Reading an antibody interface with kappaPI-actitoxin-Avd3c-like

A leucine in a surface loop, approached by every heavy-chain CDR of the starting antibody Fv, marks this site on the Drosophila protein kappaPI-actitoxin-Avd3c-like. Arginines and a patch of phenylalanines lie nearby. The structures and all effects on binding described here come from computation, not experiment.

Target sequence: MKLILILACLALYLAHTQAQVRYCRGAAAFDFTQCFGFRDSGITSPVCRSRSNNNMWWFDTRDRTCKQFAYLGCLGNFNRFCTRGDCEIRCRR

Starting design: VH: EVQLQESGPGLVKPGGSLSLSCAASGFTFSESIMSWVRQTPERGLEWVAYILDDGRTKYAPSTVKGRFTVSRDNAKNTLYLQMNSLTSEDTAVYYCAAMVNLDSYYFDYWGQGTLVTVSS VL: DIQMTQSPASLSASVGDRVTITCRASENIGFGLAWYQQKPGKSPKLLVYNTYNLQEGVPSRFSGSGSGTDFSLTISSLQPEDFATYYCQHAFTEPITFGSGTKLEIK

Co-folded model of the target and the binder:
């Protein structure tokens, strides 16, 4: 009984820590991502460069694949993901 | 406390020019995207332009085609709008606005607005 | 350009009523929608961004909903200070465009 509960808590803890691994520069502030809209690198400037990420991913509805792109740090759309895996989980079915 | 204060109202004849200013305080002006938005009863709210922290600009294509110039002075925390070749279509209340959420095109803070009248 | 269509153009309601106003985008904008409140003689004030998120200081009786092309702003129990004009705005791409407004009047 106690051992099963301890193992269940450890499993939940490990699942939560793995979910936190995916934070990256340029991630959307509101945790809302979208699976449409053409790739949008946004805009660069001195303040924007600190938020840029050359290794982001977007879902291309034309062929339903996730593709890499460079995000410039400001504006753009929410069709941008930290990893290929995040994009595929959210957008490919 | 965020404050945005546009210059006072202006009256100008068609074909004339007018400069607006907007004094800002209560936020990091030099790290924000600043904007001009105008309003009329018949056309409602219209985005005019935004300007990045380094001075690069984007203008609404149909409204301002080369007649308006946006600039900023980060040392003075001031946004500017130079309007040339004005027509009656440019009569509006002009707002300066701050976009401090750099992810998207939301106007977080607004000035009180200043009336520009273009009339014979 | 993305066209934003608001409805109704005006609405009469009483204090305490639940009010819903709507906004439709001419193409899919995802969650990229904001709502602004404007009282007579005043500038617009951001209420809601990214469809659901309340701006700091906005009372919890305000809520946004929707996605894609169809969006709503709801006031769960109307207060005297809520009589104003409400504008939606898409934040999906340039040019930035606004709805024509919904005027909320006291009944």
């Amino acid at each position: 009984m106690k051992l099963i509960l301890i193992l269940a808590c450890l499993a939940l803890y490990l699942a939560h820590t793995q979910a936190q691994v995916r934070y990256c520069r340029g991630a959307a502030a509101f945790d809302f991502t979208q699976c449409f809209g053409f790739r949008d690198s946004g805009i660069t400037s001195p303040v924007c460069r600190s938020r840029s990420n050359n290794n982001m991913w977007w879902f291309d509805t034309r062929d339903r694949t996730c593709k890499q792109f460079a995000y410039l740090g400001c504006l753009g759309n929410f069709n941008r993901f930290c990893t290929r895996g995040d994009c595929e989980i959210r957008c490919r079915r | 406390e965020v404050q945005l204060q546009e210059s006072g109202p202006g009256l100008v004849k068609p074909g004339g020019s007018l400069s607006l200013s907007c004094a800002a305080s209560g936020f990091t002006f030099s790290e924000s995207i600043m904007s001009w938005v105008r309003q009329t009863p018949e056309r409602g709210l219209e985005w005019v332009a935004y300007i990045l922290d380094d001075g690069r600009t984007k203008y609404a294509p149909s409204t301002v085609k080369g007649r308006f110039t946006v600039s900023r002075d980060n040392a003075k925390n001031t946004l500017y709008l130079q309007m040339n070749s004005l027509t009656s279509e440019d009569t509006a209340v002009y707002y300066c606005a701050a976009m401090v959420n750099l992810d998207s095109y939301y106007f977080d803070y607004w000035g009180q607005g200043t009336l520009v009248t273009v009339s014979s | 350009d993305i066209q934003m269509t608001q409805s109704p153009a005006s609405l009469s309601a009483s204090v305490g009523d639940r009010v819903t106003i709507t906004c439709r985008a001419s193409e899919n904008i995802g969650f990229g929608l904001a709502w602004y409140q404007q009282k007579p003689g005043k500038s617009p004030k951001l209420l809601v961004y990214n469809t659901y998120n309340l701006q700091e200081g906005v009372p919890s009786r305000f809520s946004g909903s929707g996605s894609g092309t169809d969006f709503s702003l709801t006031i769960s129990s109307l207060q005297p200070e809520d009589f104003a004009t409400y504008y939606c705005q898409h934040a999906f791409t340039e040019p930035i465009t606004f709805g024509s407004g919904t005027k909320l009047e006291i009944k």

HC and LC mark the binder's heavy and light chains, each numbered sequentially; unmarked residues, like that leucine, L75, are the target's. Each candidate is built from and compared with the reference, the best design so far.

What do HC D53N, HC R56Y and HC D103Y do together? In CDR-H2, HC D53 hydrogen-bonds to S45 and the V47 backbone, and HC R56 to the T44 backbone. In CDR-H3, HC D103 forms salt bridges with R51 and R80.

Result: The predicted effect is strongly negative, with no reliable pose. Tyrosine cannot replace an acid between arginines, which may contribute.

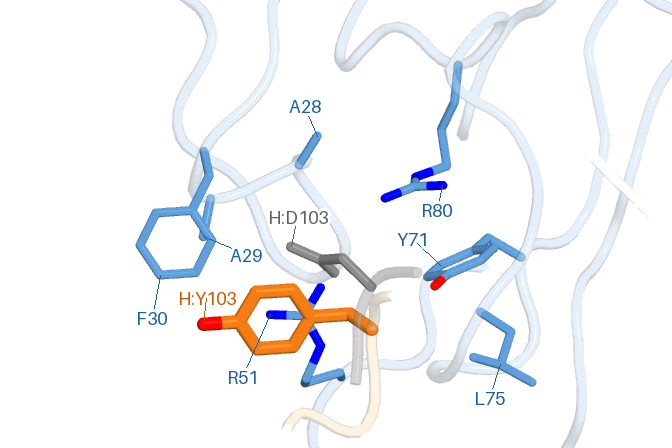
HC D103Y near R51 and R80, with the old side chain gray, the new one orange and target residues blue. Dashes in these pictures mark polar contacts in a single prediction; the description keeps to bonds found in a majority of the models.

How do HC Y50L, HC D54N, HC R56Y and HC L102Y fare? The original residues touch L75, P46, T44 and a cluster of V47, R51 and C74, respectively.

Result: Binding is predicted to weaken greatly. The complex is too uncertain to trace a cause.

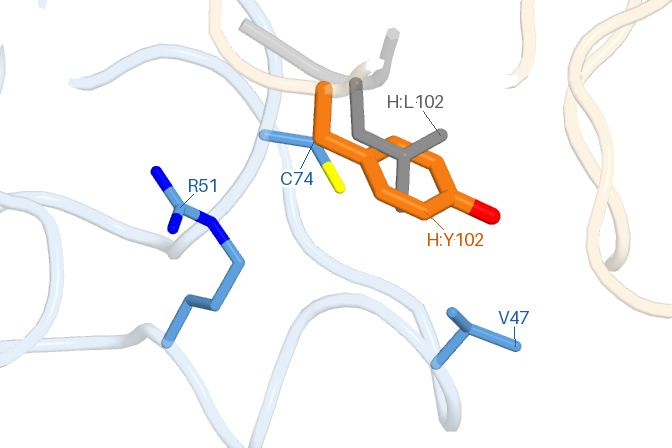
HC L102Y beside V47, R51 and C74.

What follows from HC D53T, HC D103Y and LC N53L? The aspartates hold S45, V47 and the arginines, while LC N53 only grazes F30 and F32.

Result: A large loss of binding is predicted, without a dependable pose. Removing both aspartates' polar contacts is a plausible cause.

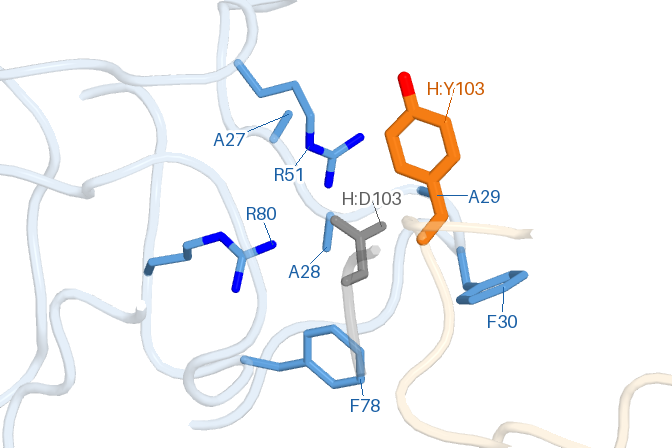
HC D103Y overlaid on the reference pose near R51 and R80.

What does HC R56Y do alone? The arginine lies against T44 and hydrogen-bonds to its backbone.

Result: It is predicted to strengthen binding and enters the reference. The tyrosine gives up T44 and rests on I43, suggesting that covering this hydrophobic side chain is worth more than the hydrogen bond. The earlier losses that included it probably arose from its companions.

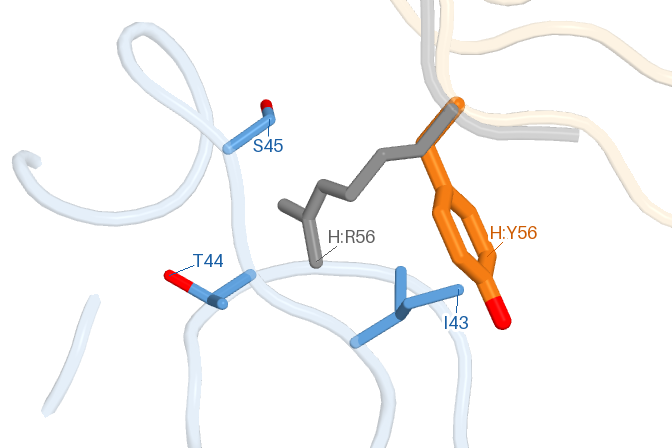
HC R56Y beside I43, T44 and S45.

What about HC L52P, HC N101D, HC L102F and HC D103G? HC L52 touches I43 and S45, HC N101 has no lasting contact, and HC L102 sits against V47, R51 and C74, beside the salt-bridging HC D103.

Result: The predicted effect is negative. Phenylalanine keeps the leucine's contacts, but proline loses S45 and glycine forfeits both salt bridges, the likelier cost.

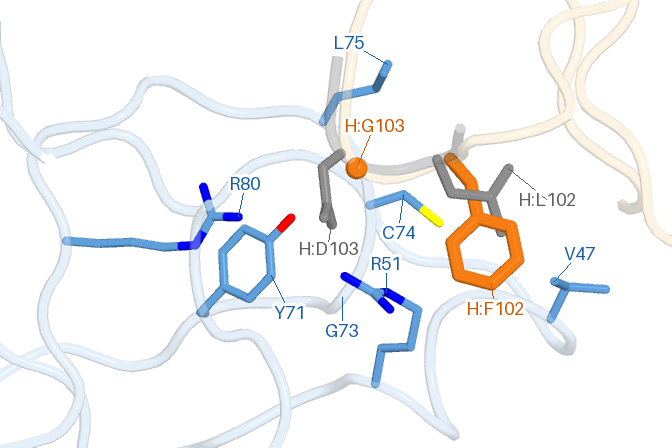
HC L102F and HC D103G near V47, R51, C74 and R80.

How does the interface respond to HC M99I, HC L102P, HC D103G and LC F31K? HC M99 brushes L75, HC L102 makes a backbone hydrogen bond with it, HC D103 pairs with the arginines, and LC F31 meets F32.

Result: Predicted binding falls sharply, and no trustworthy pose emerges. Proline lacks a backbone NH and restricts the loop, so it may disrupt the bond with L75 just as the salt bridges disappear.

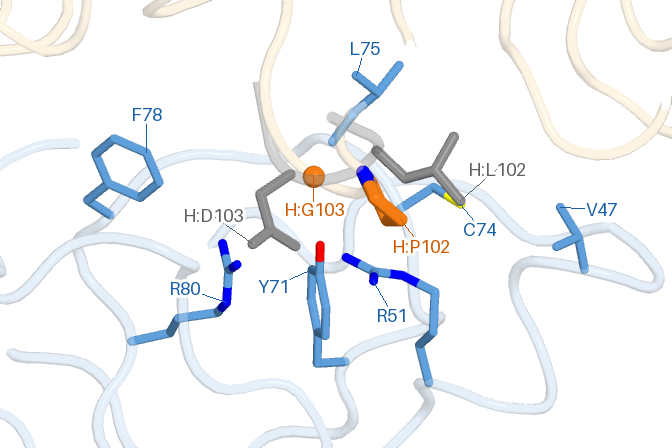
HC L102P and HC D103G overlaid on the reference pose near R51, L75 and R80.

What comes of HC I33E, HC L52M, LC G30L and LC Y52N? The HC residues contact L75 and the I43 to S45 stretch, respectively; LC G30 skims Q34 and F36, and LC Y52 touches F32.

Result: The set is predicted to weaken binding severely, leaving the pose unresolved. A charge pressed against nonpolar L75 is one possible reason.

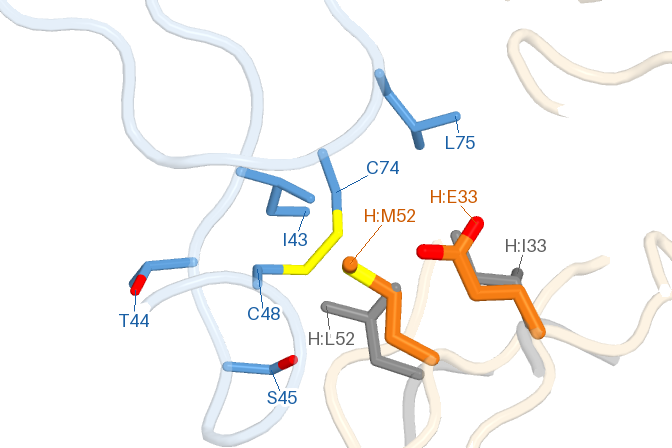
HC I33E and HC L52M overlaid on the reference pose near I43 and L75.

What happens with HC L102F, HC Y106I and LC N53F? Only HC L102 has steady contacts, including V47, R51 and C74.

Result: Weaker binding is predicted. LC F53 reaches F30 and F32, but HC F102 loses R51 here. The ring may fit less well than leucine, though the contacts do not settle this.

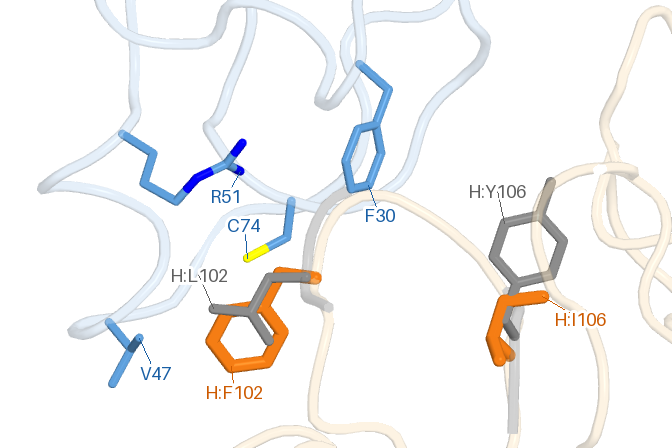
HC L102F and HC Y106I with F30, V47, R51 and C74.

Where do HC Y50R, HC D54S, LC Y49D and LC N50L lead? HC Y50 covers L75, HC D54 meets S45 and P46, LC Y49 has no steady partner, and LC N50 grazes F78.

Result: The predicted effect is negative. LC L50 gains F32 and F78, but HC R50 and HC I33 both lose L75, and HC S54 hardly reaches the target. Uncovering L75 probably outweighs the gain.

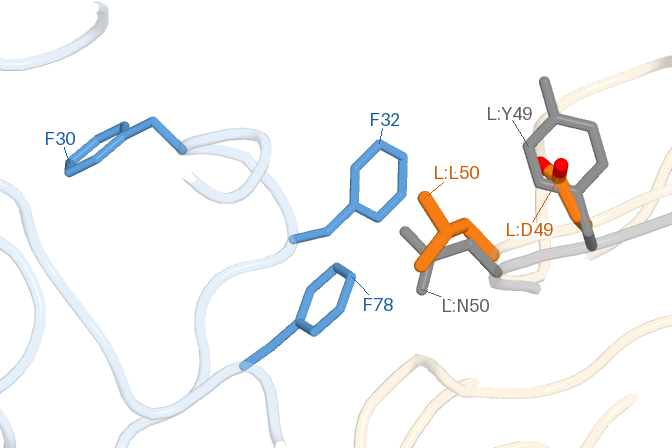
LC N50L and LC Y49D near F30, F32 and F78.

What do HC E31M, HC D53W and LC I29E bring? HC E31 touches V47, HC D53 bonds to S45 and the V47 backbone, and LC I29 is just within reach of F36.

Result: Binding is predicted to be far weaker, with no credible pose. Tryptophan is probably too bulky for the aspartate's polar niche.

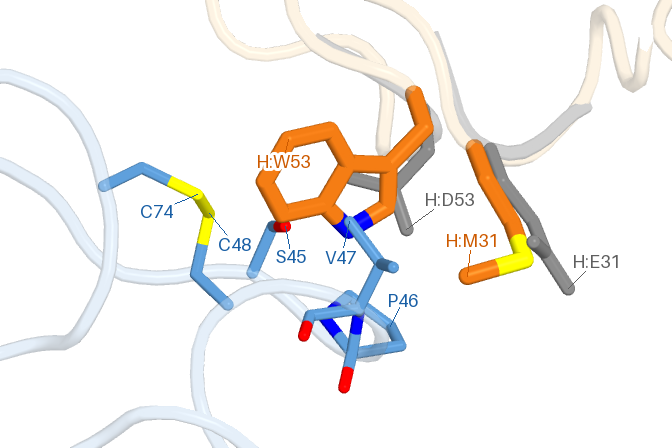
HC D53W and HC E31M overlaid on the reference pose near S45, P46 and V47.

What is the effect of LC N28F alone? This CDR-L1 asparagine rests against F36.

Result: The mutation is predicted to weaken binding. The ring finds no partner beyond F36, and HC D54 loses S45 elsewhere. The contacts offer no clear explanation.

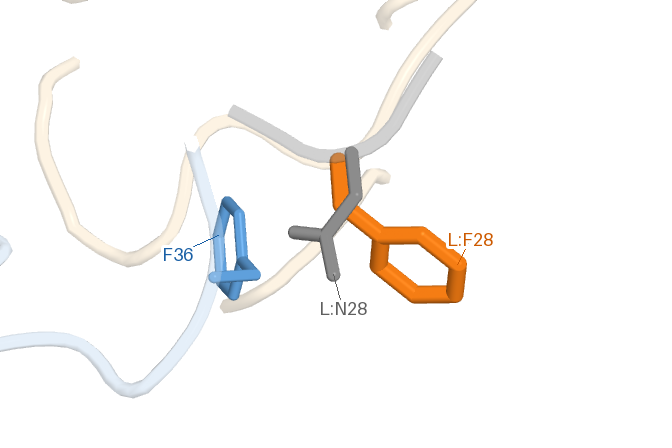
LC N28F beside F36.

How do HC S104N, LC F31R, LC N50M and LC T93G combine? HC S104 brushes L75 and F78, LC F31 touches F32, LC N50 grazes F78, and LC T93 has no lasting contact.

Result: The predicted effect is positive, and all four join the reference. HC N104 settles against F78, LC M50 spans F32 and F78, and LC R31 hydrogen-bonds to the D31 backbone. Fuller coverage of the aromatic patch may help, but no mutation can take sole credit.

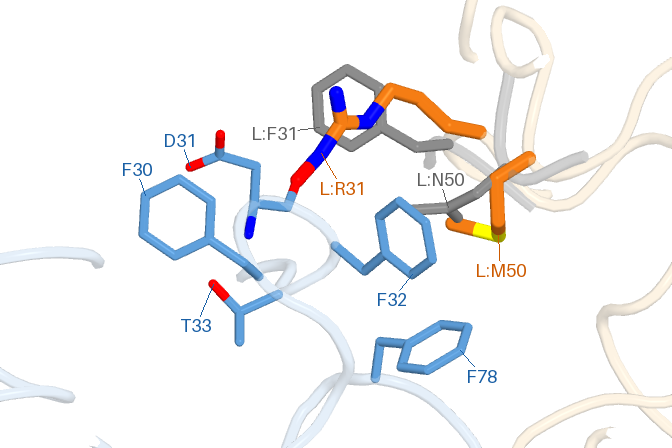
LC F31R and LC N50M near D31, F32 and F78.

What changes with HC L102I, HC Y106R and LC F92Y? HC L102 now touches R51 and C74 and bonds to the L75 backbone, HC Y106 has no steady partner, and LC F92 meets F36.

Result: Stronger binding is predicted, and all three are carried forward. The mutated positions keep the same partners. HC D103 lies closer against R51 but loses F78, and HC L52 loses S45. A subtle reseating of CDR-H3 is possible, though the contacts explain little.

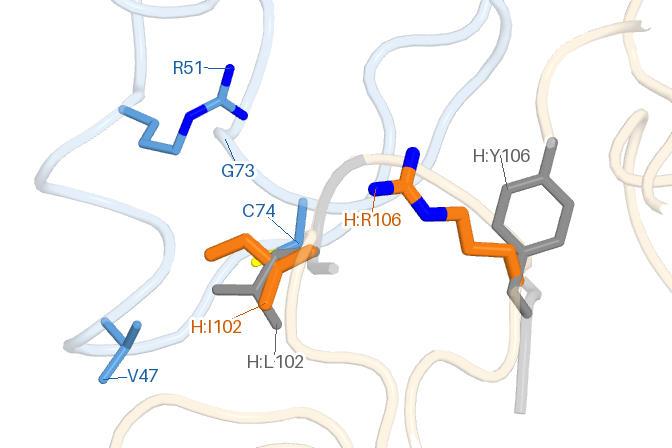
HC L102I and HC Y106R with V47, R51 and C74.

What about HC D54N, HC D103G, LC R31K and LC Y52N? HC D54 touches S45 and P46, HC D103 bridges R51 and R80, and LC R31 bonds to the D31 backbone while lying near like-charged R90. LC Y52 now has no steady contact.

Result: The predicted effect is strongly negative. The salt bridges and the D31 hydrogen bond vanish, and HC N54 retains only P46. These mostly polar losses probably add up.

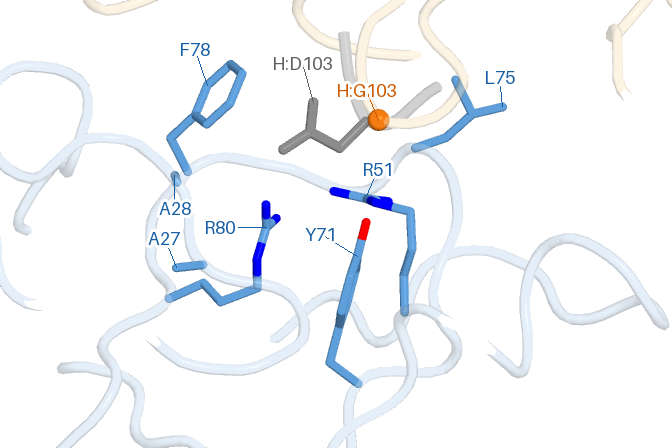
HC D103G near R51, L75 and R80.

How do HC D54N, HC D103E and LC Y49N fare? HC D54 meets S45 and P46, HC D103 pairs with both arginines, and framework residue LC Y49 now touches F32.

Result: Binding is predicted to weaken greatly. Glutamate bridges only to R51, suggesting that length matters as well as charge. Contacts with S45 and F32 also go, so the blame may be shared.

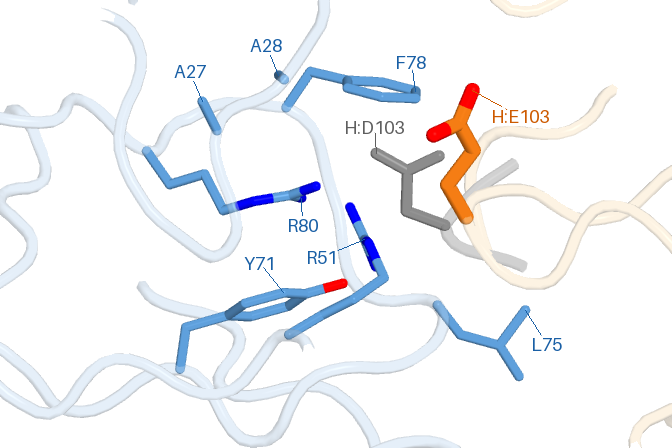
HC D103E near R51 and R80.

What follows from HC L52Y, HC D53K and HC I102F? These positions respectively touch I43, bond to S45 and V47, and lie against R51 and C74.

Result: A steep drop in binding is predicted, and the pose is uncertain. Lysine cannot accept hydrogen bonds as aspartate does, and the rings may add crowding.

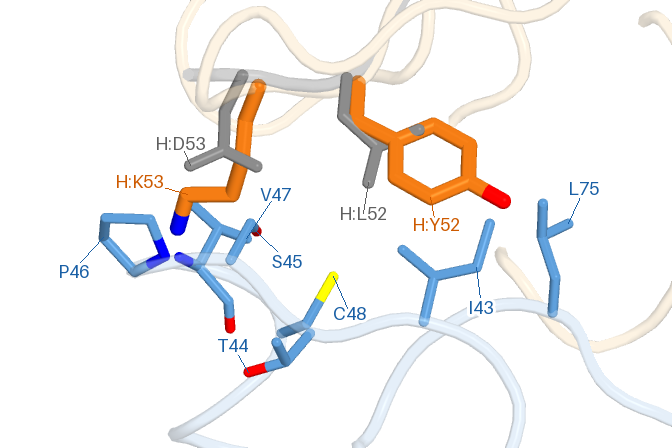
HC L52Y and HC D53K overlaid on the reference pose near I43, S45 and V47.

What do HC I102L, LC M50N and LC Y52N do? HC I102 contacts R51, C74 and L75, LC M50 spans F32 and F78, and LC Y52 has no steady partner.

Result: They are predicted to weaken binding. Leucine regains V47, but LC N50 loses F78, LC R31 loses its hydrogen bond, and HC D103 lies less snugly on R51. This suggests that isoleucine, methionine or both contribute to the earlier gains.

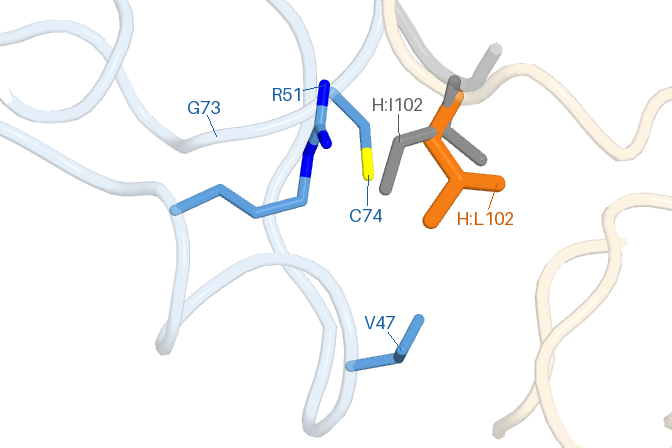
HC I102L beside V47, R51 and C74.

What comes of HC E31G, HC D53S, HC Y56E and LC Y92W? HC E31 touches V47, HC D53 bonds to S45 and V47, HC Y56 covers I43, and LC Y92 meets F36.

Result: The predicted effect is negative and large. Tryptophan adds G37 and N77, but serine makes neither hydrogen bond, glutamate leaves I43, and glycine scarcely reaches V47. The HC losses probably dominate.

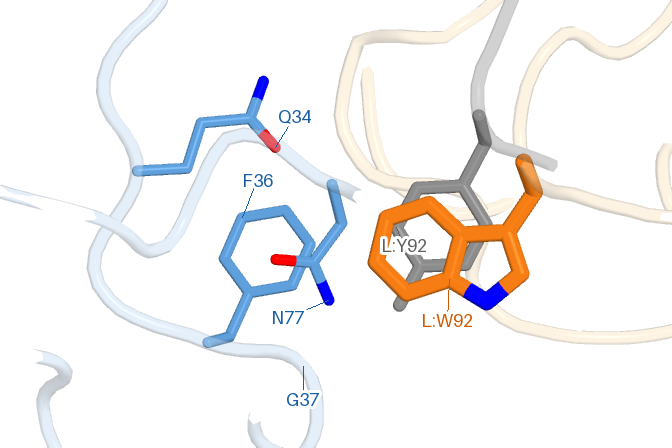
LC Y92W near F36, G37 and N77.

The best design overall carries HC R56Y, HC L102I, HC S104N, HC Y106R, LC F31R, LC N50M, LC F92Y and LC T93G. It is predicted to bind far more strongly than the start, with a confidently modelled interface.

Final design: VH: EVQLQESGPGLVKPGGSLSLSCAASGFTFSESIMSWVRQTPERGLEWVAYILDDGYTKYAPSTVKGRFTVSRDNAKNTLYLQMNSLTSEDTAVYYCAAMVNIDNYRFDYWGQGTLVTVSS VL: DIQMTQSPASLSASVGDRVTITCRASENIGRGLAWYQQKPGKSPKLLVYMTYNLQEGVPSRFSGSGSGTDFSLTISSLQPEDFATYYCQHAYGEPITFGSGTKLEIK

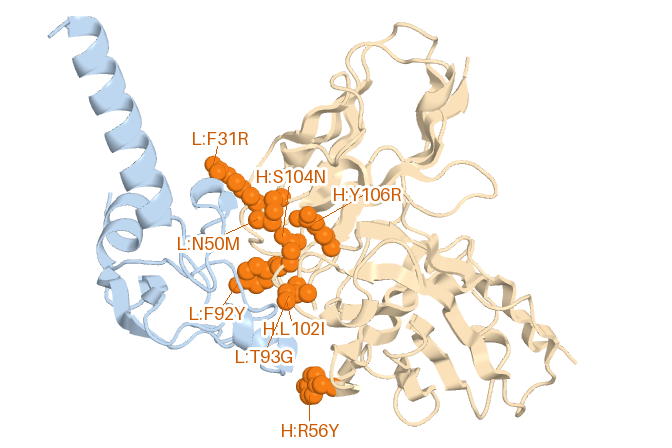
The final complex, with the target pale blue, the binder pale orange and mutated side chains as orange spheres.

What does this target want from a binder? The predictions favor aspartate at HC 53 for S45 and the V47 backbone, and at HC 103 for R51 and R80. Every candidate replacing either fares worse, though always alongside other mutations. They also favor hydrophobic cover for L75 from HC I33, HC Y50 and HC Y105, and a compact aliphatic residue at HC 102 that keeps the backbone bond with L75.

Tyrosine at HC 56, against I43, is the only gain shown in isolation. With less certainty, the predictions favor LC M50 across F32 and F78, LC R31 at the D31 backbone, and LC Y92 on F36. They argue against charges beside L75, rings or proline at HC 102, replacing HC D54, phenylalanine at LC 28, and giving up the aspartates' polar contacts for added bulk.